The target is an acyl carrier protein from Rhodospirillales.

Target sequence: MAFRASIKQFLVEEFMPDVSMGQIEDDFDLIANGVIDSLGLLKVIAWLESRHELSIDVMDMVPENFSSVGAINAYLNRAKQLTAA

Starting nanobody, numbered sequentially along the chain: QVQLQESGGGTVQPGGSLKLSCSAAPEFSDSLFLMGWFRQAPGQEREFVAGIIWLIGRTYYADSVKGRFTISRDNAMNAVYLQMNSVKAEDTAVYYCAAWVFVYTESVPGLIIYWGQGTQVTVSS

Computed backbone of the complex, before any changes:
């Protein structure tokens, strides 16, 4: 599922205004590199919940779900239970 | 390392009430993202009970405890509480405090989950 472009656009607009979407690698660790801090993670979660009409469980608020574009995209696919295959 | 100190566990009759407490070391107040409670009954996996986003106070509950348990915080005490009301036999478990902390070291920068040692809650008639 092609959520990557919207995720990258949000990250650029909110956290990295001097970087283009194409410069963000899927596996770049946003938390470890300081792009997303405590307030930043709240903003990401709020955006995901609003954009995709989700209610994100605290069990899902772990680094493996939100640390990168790839992780967020994979989480969205699981949370929406999209069956593109 | 964040120290999480739990208290308040014990034996309670069905329908009764119990309040759990957990405090985190004060040096991590500015690094906390979320604190919460998990539980593990014998032969079961550890399961989420309740959590609170530290910065904004937004609360979360497992479906099994909604309407019966209330999580709250005291920012000055760096503490989180679980008020357990209308307890049931299935609430019997070891209850663990947990904290999500942003760690800012060069070797392990990231979001880390710390766990308490656990406190036993037993619901018996």
């Amino acid at each position: 599922m092609a959520f990557r472009a919207s995720i990258k656009q949000f990250l650029v607009e909110e956290f990295m205004p001097d970087v283009s979407m194409g410069q963000i690698e899927d596996d770049f660790d946003l938390i470890a590199n300081g792009v997303i801090d405590s307030l930043g993670l709240l903003k990401v979660i709020a955006w995901l919940e609003s954009r995709h009409e989700l209610s994100i469980d605290v069990m899902d608020m772990v680094p493996e779900n939100f640390s990168s574009v790839g992780a967020i995209n994979a989480y969205l696919n699981r949370a929406k239970q999209l069956t593109a295959a | 390392q964040v120290q999480l100190q739990e208290s308040g566990g014990g034996t309670v009759q069905p329908g009764g009430s119990l309040k759990l407490s957990c405090s985190a070391a004060p040096e991590f107040s500015d690094s906390l993202f979320l604190m919460g409670w998990f539980r593990q009954a014998p032969g079961q996996e550890r399961e989420f009970v309740a959590g609170i986003i530290w910065l904004i106070g937004r609360t979360y509950y497992a479906d099994s405890v909604k309407g019966r348990f209330t999580i709250s915080r005291d920012n000055a005490m760096n503490a989180v509480y679980l008020q357990m009301n209308s307890v049931k036999a299935e609430d019997t478990a070891v209850y663990y405090c947990a904290a999500w902390v942003f760690v800012y070291t060069e070797s392990v920068p990231g979001l880390i989950i710390y766990w308490g040692q656990g406190t036993q809650v037993t619901v018996s008639s």

All structures and outcomes here are computed rather than measured, and every verdict on binding comes from a predicted interface.

## Step 1: F102Y

F102Y, in CDR3, is predicted to impair binding severely relative to the starting design, which serves as the baseline. The binder's Phe102 rests against target residues Ile31, Asp37, Ser38 and Leu41, whereas the tyrosine variant cannot be placed reliably on the target. Tyrosine adds only a hydroxyl, so this site may have no room or hydrogen-bond partner for a polar group at the ring's tip. The change is dropped.

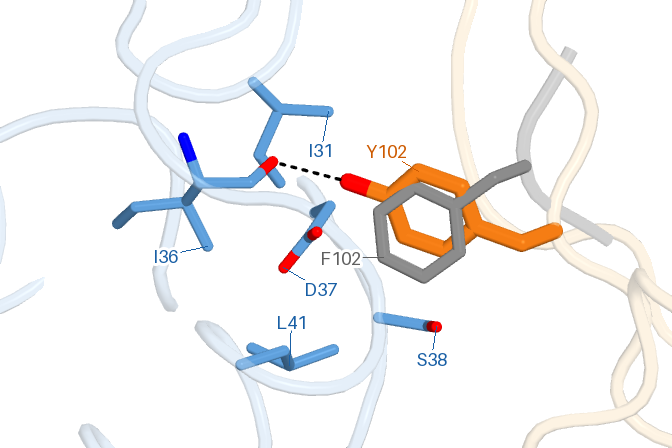
F102Y beside target Ile31, Asp37, Ser38 and Leu41, with the old side chain in gray, the new one in orange and target residues in blue. Each close-up shows one of several predicted models, with close polar atoms joined by dashes; the text counts only contacts that most of the models share.

## Step 2: F102W

With F102W, the design ranks about level with the baseline. Tryptophan keeps the contacts with target Ile31, Asp37 and Ser38, loses Leu41 and adds a hydrogen bond to Ser38. Elsewhere, binder Val108 reaches target Ala32. A larger ring evidently fits, which suggests that bulk alone is not tyrosine's problem. With no net gain, Phe102 stays.

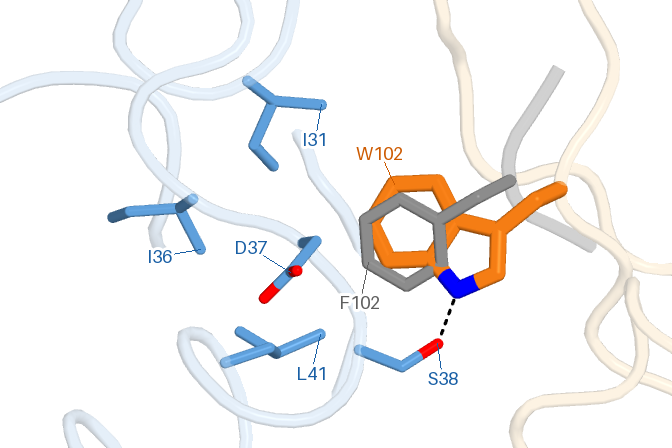
F102W with target Ile31, Asp37, Ser38 and Leu41.

## Step 3: L111V

L111V yields a poorer predicted binder. Leu111, in the binder's CDR3, lies against the nonpolar side chains of target Ile31 and Pro63. With valine, the predicted arrangement of the two proteins becomes uncertain. Valine is also hydrophobic, but it is shorter and branches closer to the backbone, so it may not reach this surface. Leucine is kept.

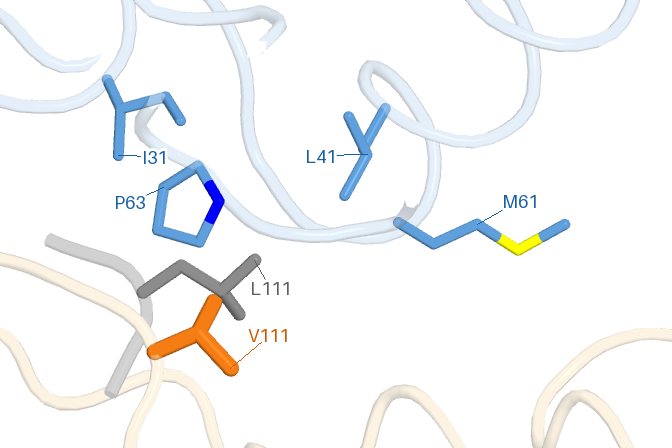
L111V among target Ile31, Leu41, Met61 and Pro63.

## Step 4: F102K

The F102K variant ranks far below the baseline. No dependable binding mode replaces the one in which phenylalanine covers target Ile31, Asp37, Ser38 and Leu41. Lysine could in principle pair with Asp37, but it offers no flat face and would bring a charge close to two hydrophobic side chains, which probably costs more. It is discarded.

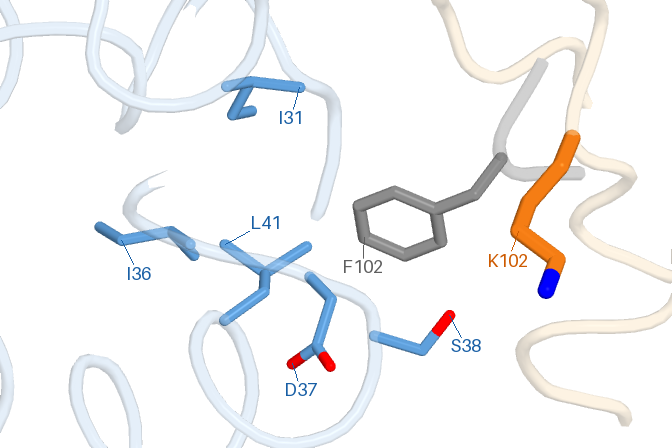
F102K near target Ile31, Asp37, Ser38 and Leu41.

## Step 5: F33R

F33R, in CDR1, is predicted to impair binding sharply. The binder's Phe33 sits on a mostly hydrophobic patch formed by target Ser38, Leu41 and Leu42, all in a helix, and Met61 from a loop. The arginine variant has no well-defined position on the target. A likely reason is that burying a charge is costly when none of these residues can neutralize it. Phe33 remains.

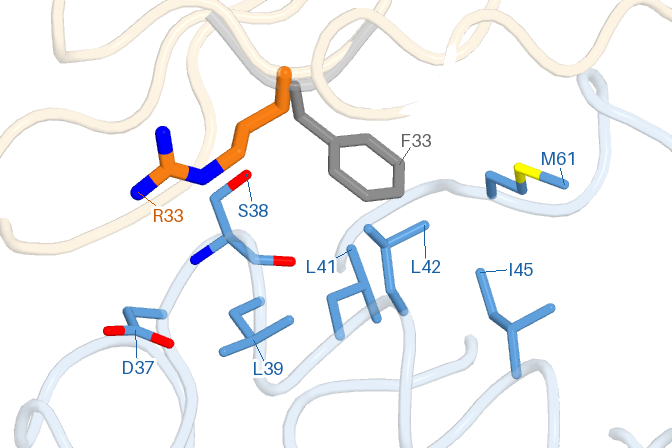
F33R laid onto the earlier design's pose, with target Ser38, Leu41, Leu42 and Met61.

## Step 6: L111T

L111T makes a much poorer predicted binder and is set aside. The model no longer settles on a complex, so nothing can be traced in place of leucine's contacts with target Ile31 and Pro63. Threonine resembles valine with a hydroxyl in place of a methyl group. Its larger penalty suggests that polarity compounds the lack of reach.

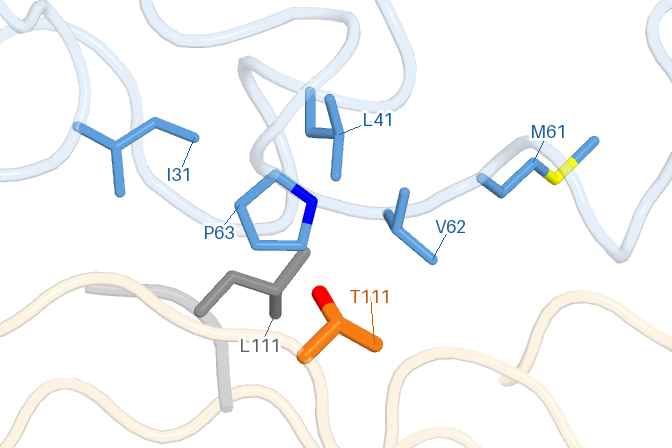
L111T with target Ile31, Met61, Val62 and Pro63.

## Step 7: F33L

After F33L, the design ranks far lower. Leucine preserves the hydrophobic character that Phe33 presents to target Ser38, Leu41, Leu42 and Met61, yet the docking becomes unreliable. Taken with the arginine result, this suggests that the patch needs the size and flat shape of the ring as well as a nonpolar surface. The baseline keeps phenylalanine.

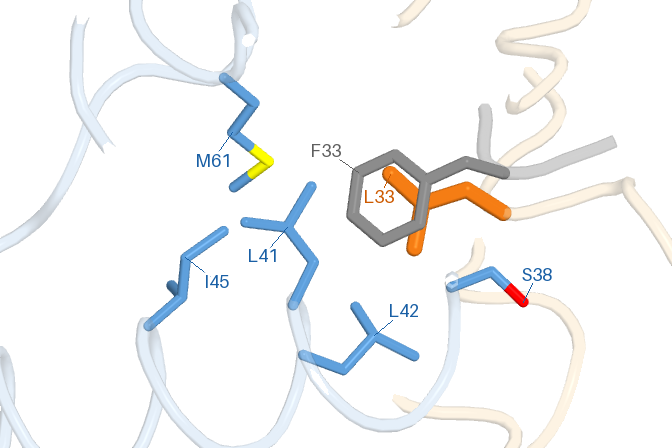
F33L facing target Ser38, Leu41, Leu42 and Met61.

## Step 8: L111H

L111H is predicted to impair binding heavily. Where leucine meets target Ile31 and Pro63, histidine leaves the complex too uncertain to read. It has more reach than valine or threonine, but its rigid, polar ring is probably a poor match for these hydrocarbon side chains. The change is not adopted.

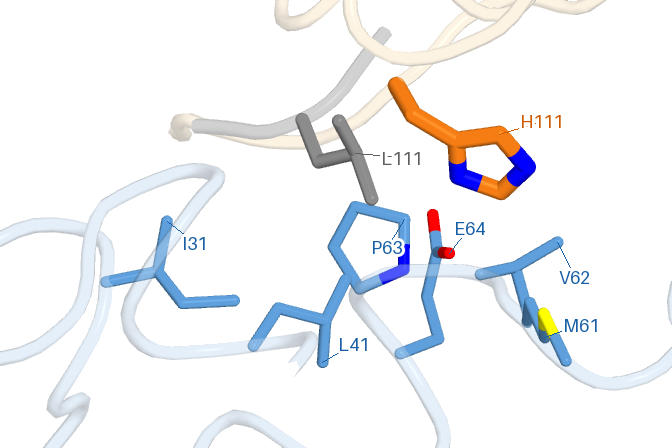
L111H beside target Ile31, Met61, Pro63 and Glu64.

## Step 9: I53V

I53V, in CDR2, gives a poorer predicted binder. The binder's Ile53 touches target Leu42 and Met61, and valine, one carbon smaller, reaches only Leu42. The shorter side chain may leave this hydrophobic space underfilled, so isoleucine is retained.

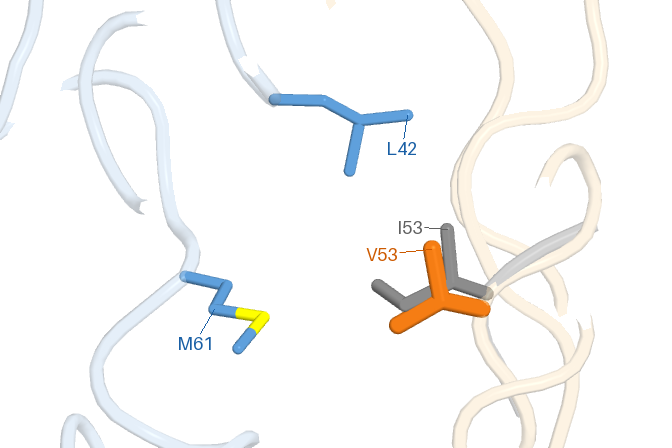
I53V with target Leu42 and Met61.

## Step 10: I113V

The CDR3 change I113V ranks lower than the baseline and is dropped. Binder Ile113 only grazes target Val62, and valine makes no lasting contact. Meanwhile, binder Tyr104 gains a hydrogen bond to the backbone of target Ile31 and a contact with Ala32. These differences do not readily explain the decline, though Ile113 may help support the shape of CDR3.

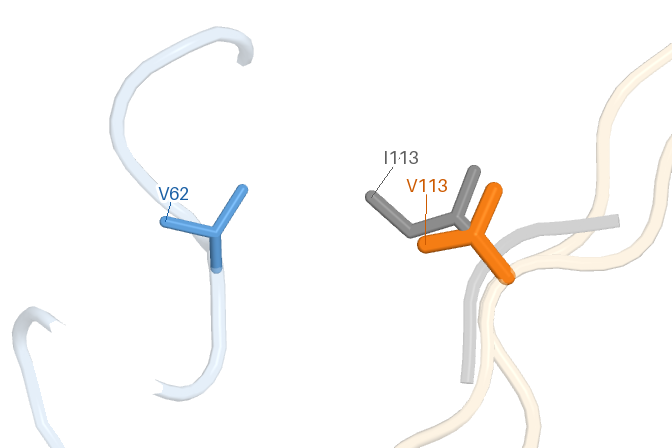
I113V next to target Val62.

## Step 11: I53F

I53F is predicted to impair binding. Phenylalanine touches the same target residues as isoleucine, Leu42 and Met61, so the contacts give no clear reason. The ring may be too bulky to sit comfortably, and together with the valine result this hints at a preference for intermediate size. The starting design is still the baseline.

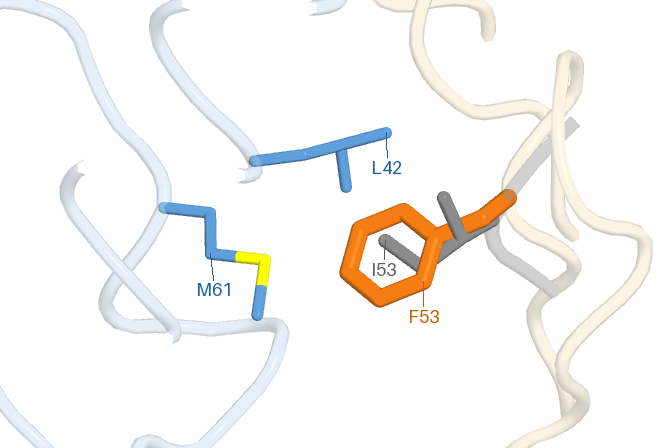
I53F against target Leu42 and Met61.

## Step 12: P109R

P109R, in CDR3, is predicted to improve binding and becomes the new baseline. Binder Pro109 simply rests on Ala32 in a target loop. Arginine keeps that contact and adds a hydrogen bond to the Ala32 backbone. Binder Tyr104 also settles against target Ile31 and Ala32 and hydrogen-bonds to the Ile31 backbone, while binder Arg58 loses its salt bridge with target Glu49.

Unlike proline, arginine can donate hydrogen bonds, which suits an exposed stretch of backbone, and removing proline may also let CDR3 adjust. Similar Tyr104 contacts accompany a decline in step 10, so they are unlikely to be the whole explanation.

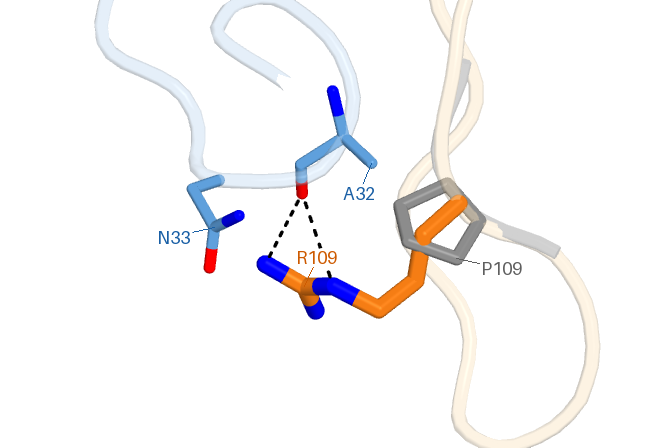
P109R beside target Ala32 and Asn33.

## Step 13: E106D

E106D leaves predicted binding essentially unchanged from the new baseline. Neither glutamate nor aspartate at this CDR3 position makes sustained contact with the target. Shortening the side chain while keeping its charge plausibly matters little away from the interface, and Glu106 stays.

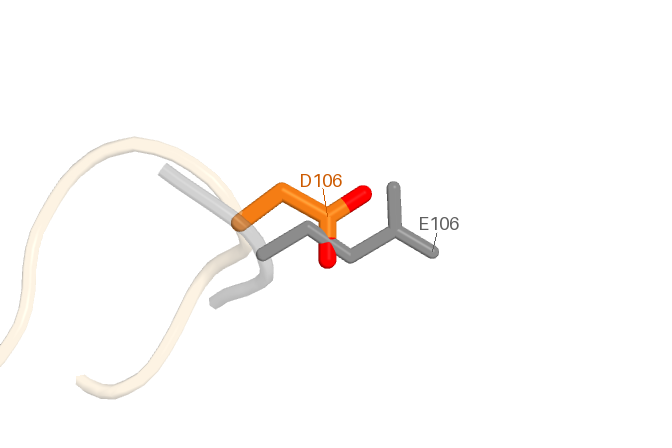
E106D, with no target residue close enough to be drawn.

## Step 14: R58K

With R58K in CDR2, the design ranks much the same. The binder's Arg58 now only brushes target Glu49, and lysine keeps the positive charge without holding any contact. There seems to be little direct interaction to lose. The change is not carried forward.

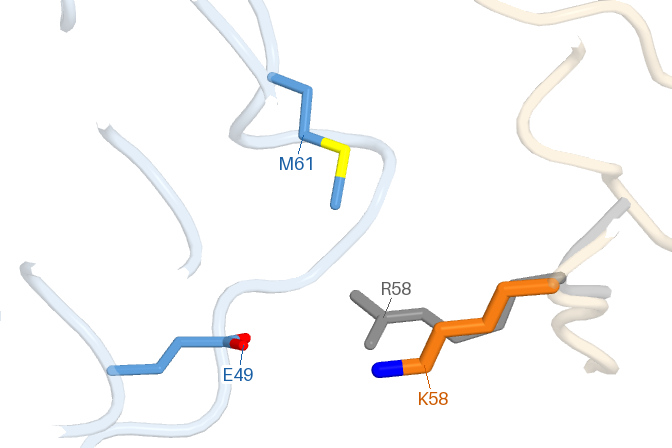
R58K with target Glu49 and Met61.

## Step 15: I53L

I53L is neither a better nor a poorer predicted binder. Leucine keeps target Leu42 and loses Met61, while binder Leu55 picks up target Ser38 and binder Arg58 regains its salt bridge with Glu49. Valine also loses Met61 but ranks lower, so either leucine's isoleucine-like volume matters more than that contact or the gains elsewhere compensate. Ile53 is kept.

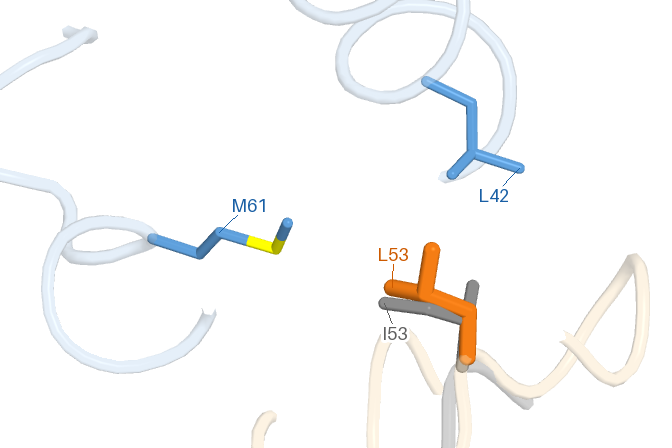
I53L near target Leu42 and Met61.

## Step 16: L111Y

L111Y ranks below the baseline. Binder Leu111 at this point touches only target Pro63. Tyrosine spreads across Ile31, Leu41, Met61, Val62 and Pro63 and hydrogen-bonds to the Met61 backbone, and the salt bridge between binder Arg58 and target Glu49 returns. The wider contact does not account for the outcome. The larger ring may crowd the site or pay a price for burying its hydroxyl, and leucine remains in place.

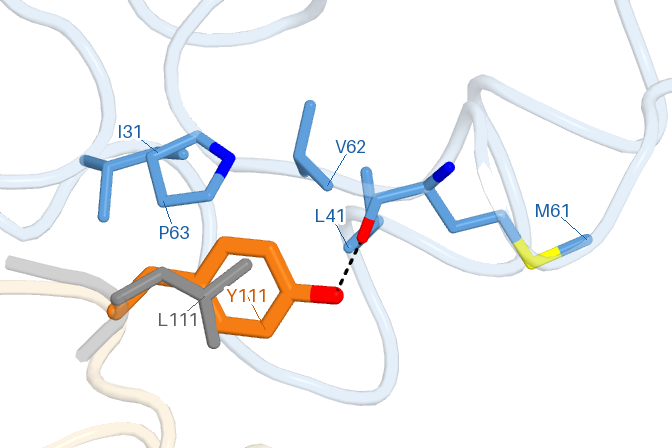
L111Y among target Ile31, Leu41, Met61, Val62 and Pro63.

## Step 17: W100R

W100R, in CDR3, produces a better predicted binder and joins P109R in the baseline. Binder Trp100 hydrogen-bonds to the backbone of target Met61, and arginine gives up that bond to lie against Val62. The exchange alone does not explain the gain. Arginine's flexible stem may fit this loop more easily than a rigid indole, and its charge may suit a target that is acidic overall, although no salt bridge appears.

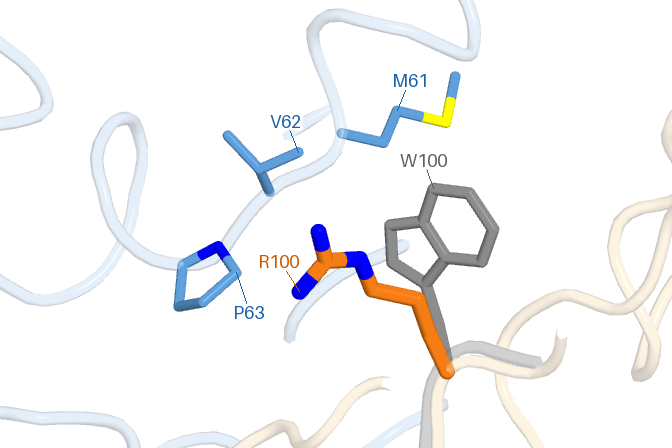
W100R with target Met61, Val62 and Pro63.

## Step 18: R58Y

R58Y is predicted to impair binding greatly and is dropped. The binder's Arg58 has only a marginal contact with target Glu49, and tyrosine has no persistent partner. The backbone hydrogen bond from binder Leu32 to target Ser38 also disappears. These losses look small for such a decline. Since lysine is tolerated, a positive charge near Glu49 may help even without a firm salt bridge, or the ring may disturb CDR2.

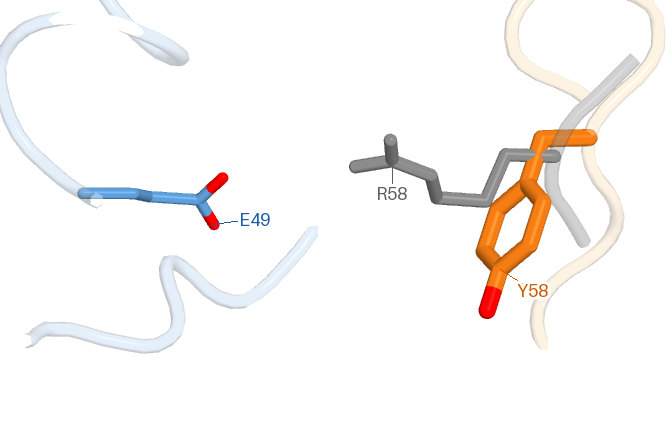
R58Y near target Glu49.

## Step 19: L34T

L34T, in CDR1, ranks about even with the baseline. Binder Leu34 touches target Val58 and Met61, and the smaller, more polar threonine keeps only Val58. The hydrogen bond between binder Leu32 and target Ser38 is lost again, this time without an evident cost, so its loss probably does not explain step 18 by itself. Leu34 stays.

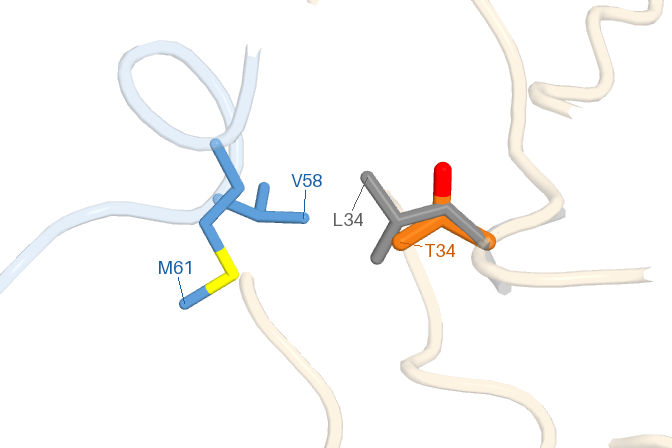
L34T beside target Val58 and Met61.

## The final design

The best design is the one from step 17, carrying P109R and W100R. It is a far better predicted binder than the starting nanobody, and its interface is modelled with confidence.

Final sequence: QVQLQESGGGTVQPGGSLKLSCSAAPEFSDSLFLMGWFRQAPGQEREFVAGIIWLIGRTYYADSVKGRFTISRDNAMNAVYLQMNSVKAEDTAVYYCAARVFVYTESVRGLIIYWGQGTQVTVSS

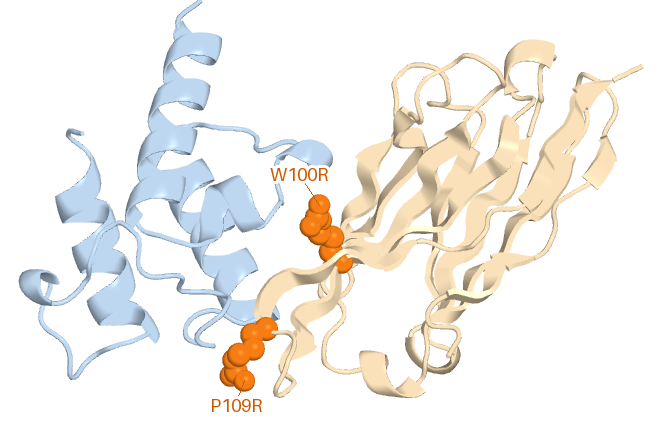
The whole final complex, with the target in pale blue, the binder in pale orange and the side chains that differ from the start as orange spheres.

## What the target wants

The predictions favor a hydrophobic center with closely matched shapes. Binder position 33 does best with phenylalanine over target Ser38, Leu41, Leu42 and Met61. Position 102 needs phenylalanine or tryptophan against target Ile31, Asp37 and Ser38. Position 111 prefers leucine by target Pro63, and position 53 takes isoleucine or leucine by target Leu42. Binder Leu55 extends this surface along the helix, while framework Phe38 and Phe48 cover target Met59 and Tyr60 of the binder meets target Val58, though none of these four is varied.

Around that center, the predictions favor long, positively charged side chains. Binder Arg109 reaches the backbone of target Ala32, alongside the contacts of binder Tyr104, and binder Arg100 lies against target Val62. Binder position 58, near target Glu49, accepts arginine or lysine. Positions 34 and 106 tolerate threonine and aspartate, respectively.

The changes to avoid in the binder are charged side chains at 33 and 102, tyrosine at 58 or 102, and polar replacements at 111. Smaller side chains at 33, 53, 111 and 113 also rank lower, as does phenylalanine at 53. Extra contacts or hydrogen bonds do not by themselves make a better predicted binder.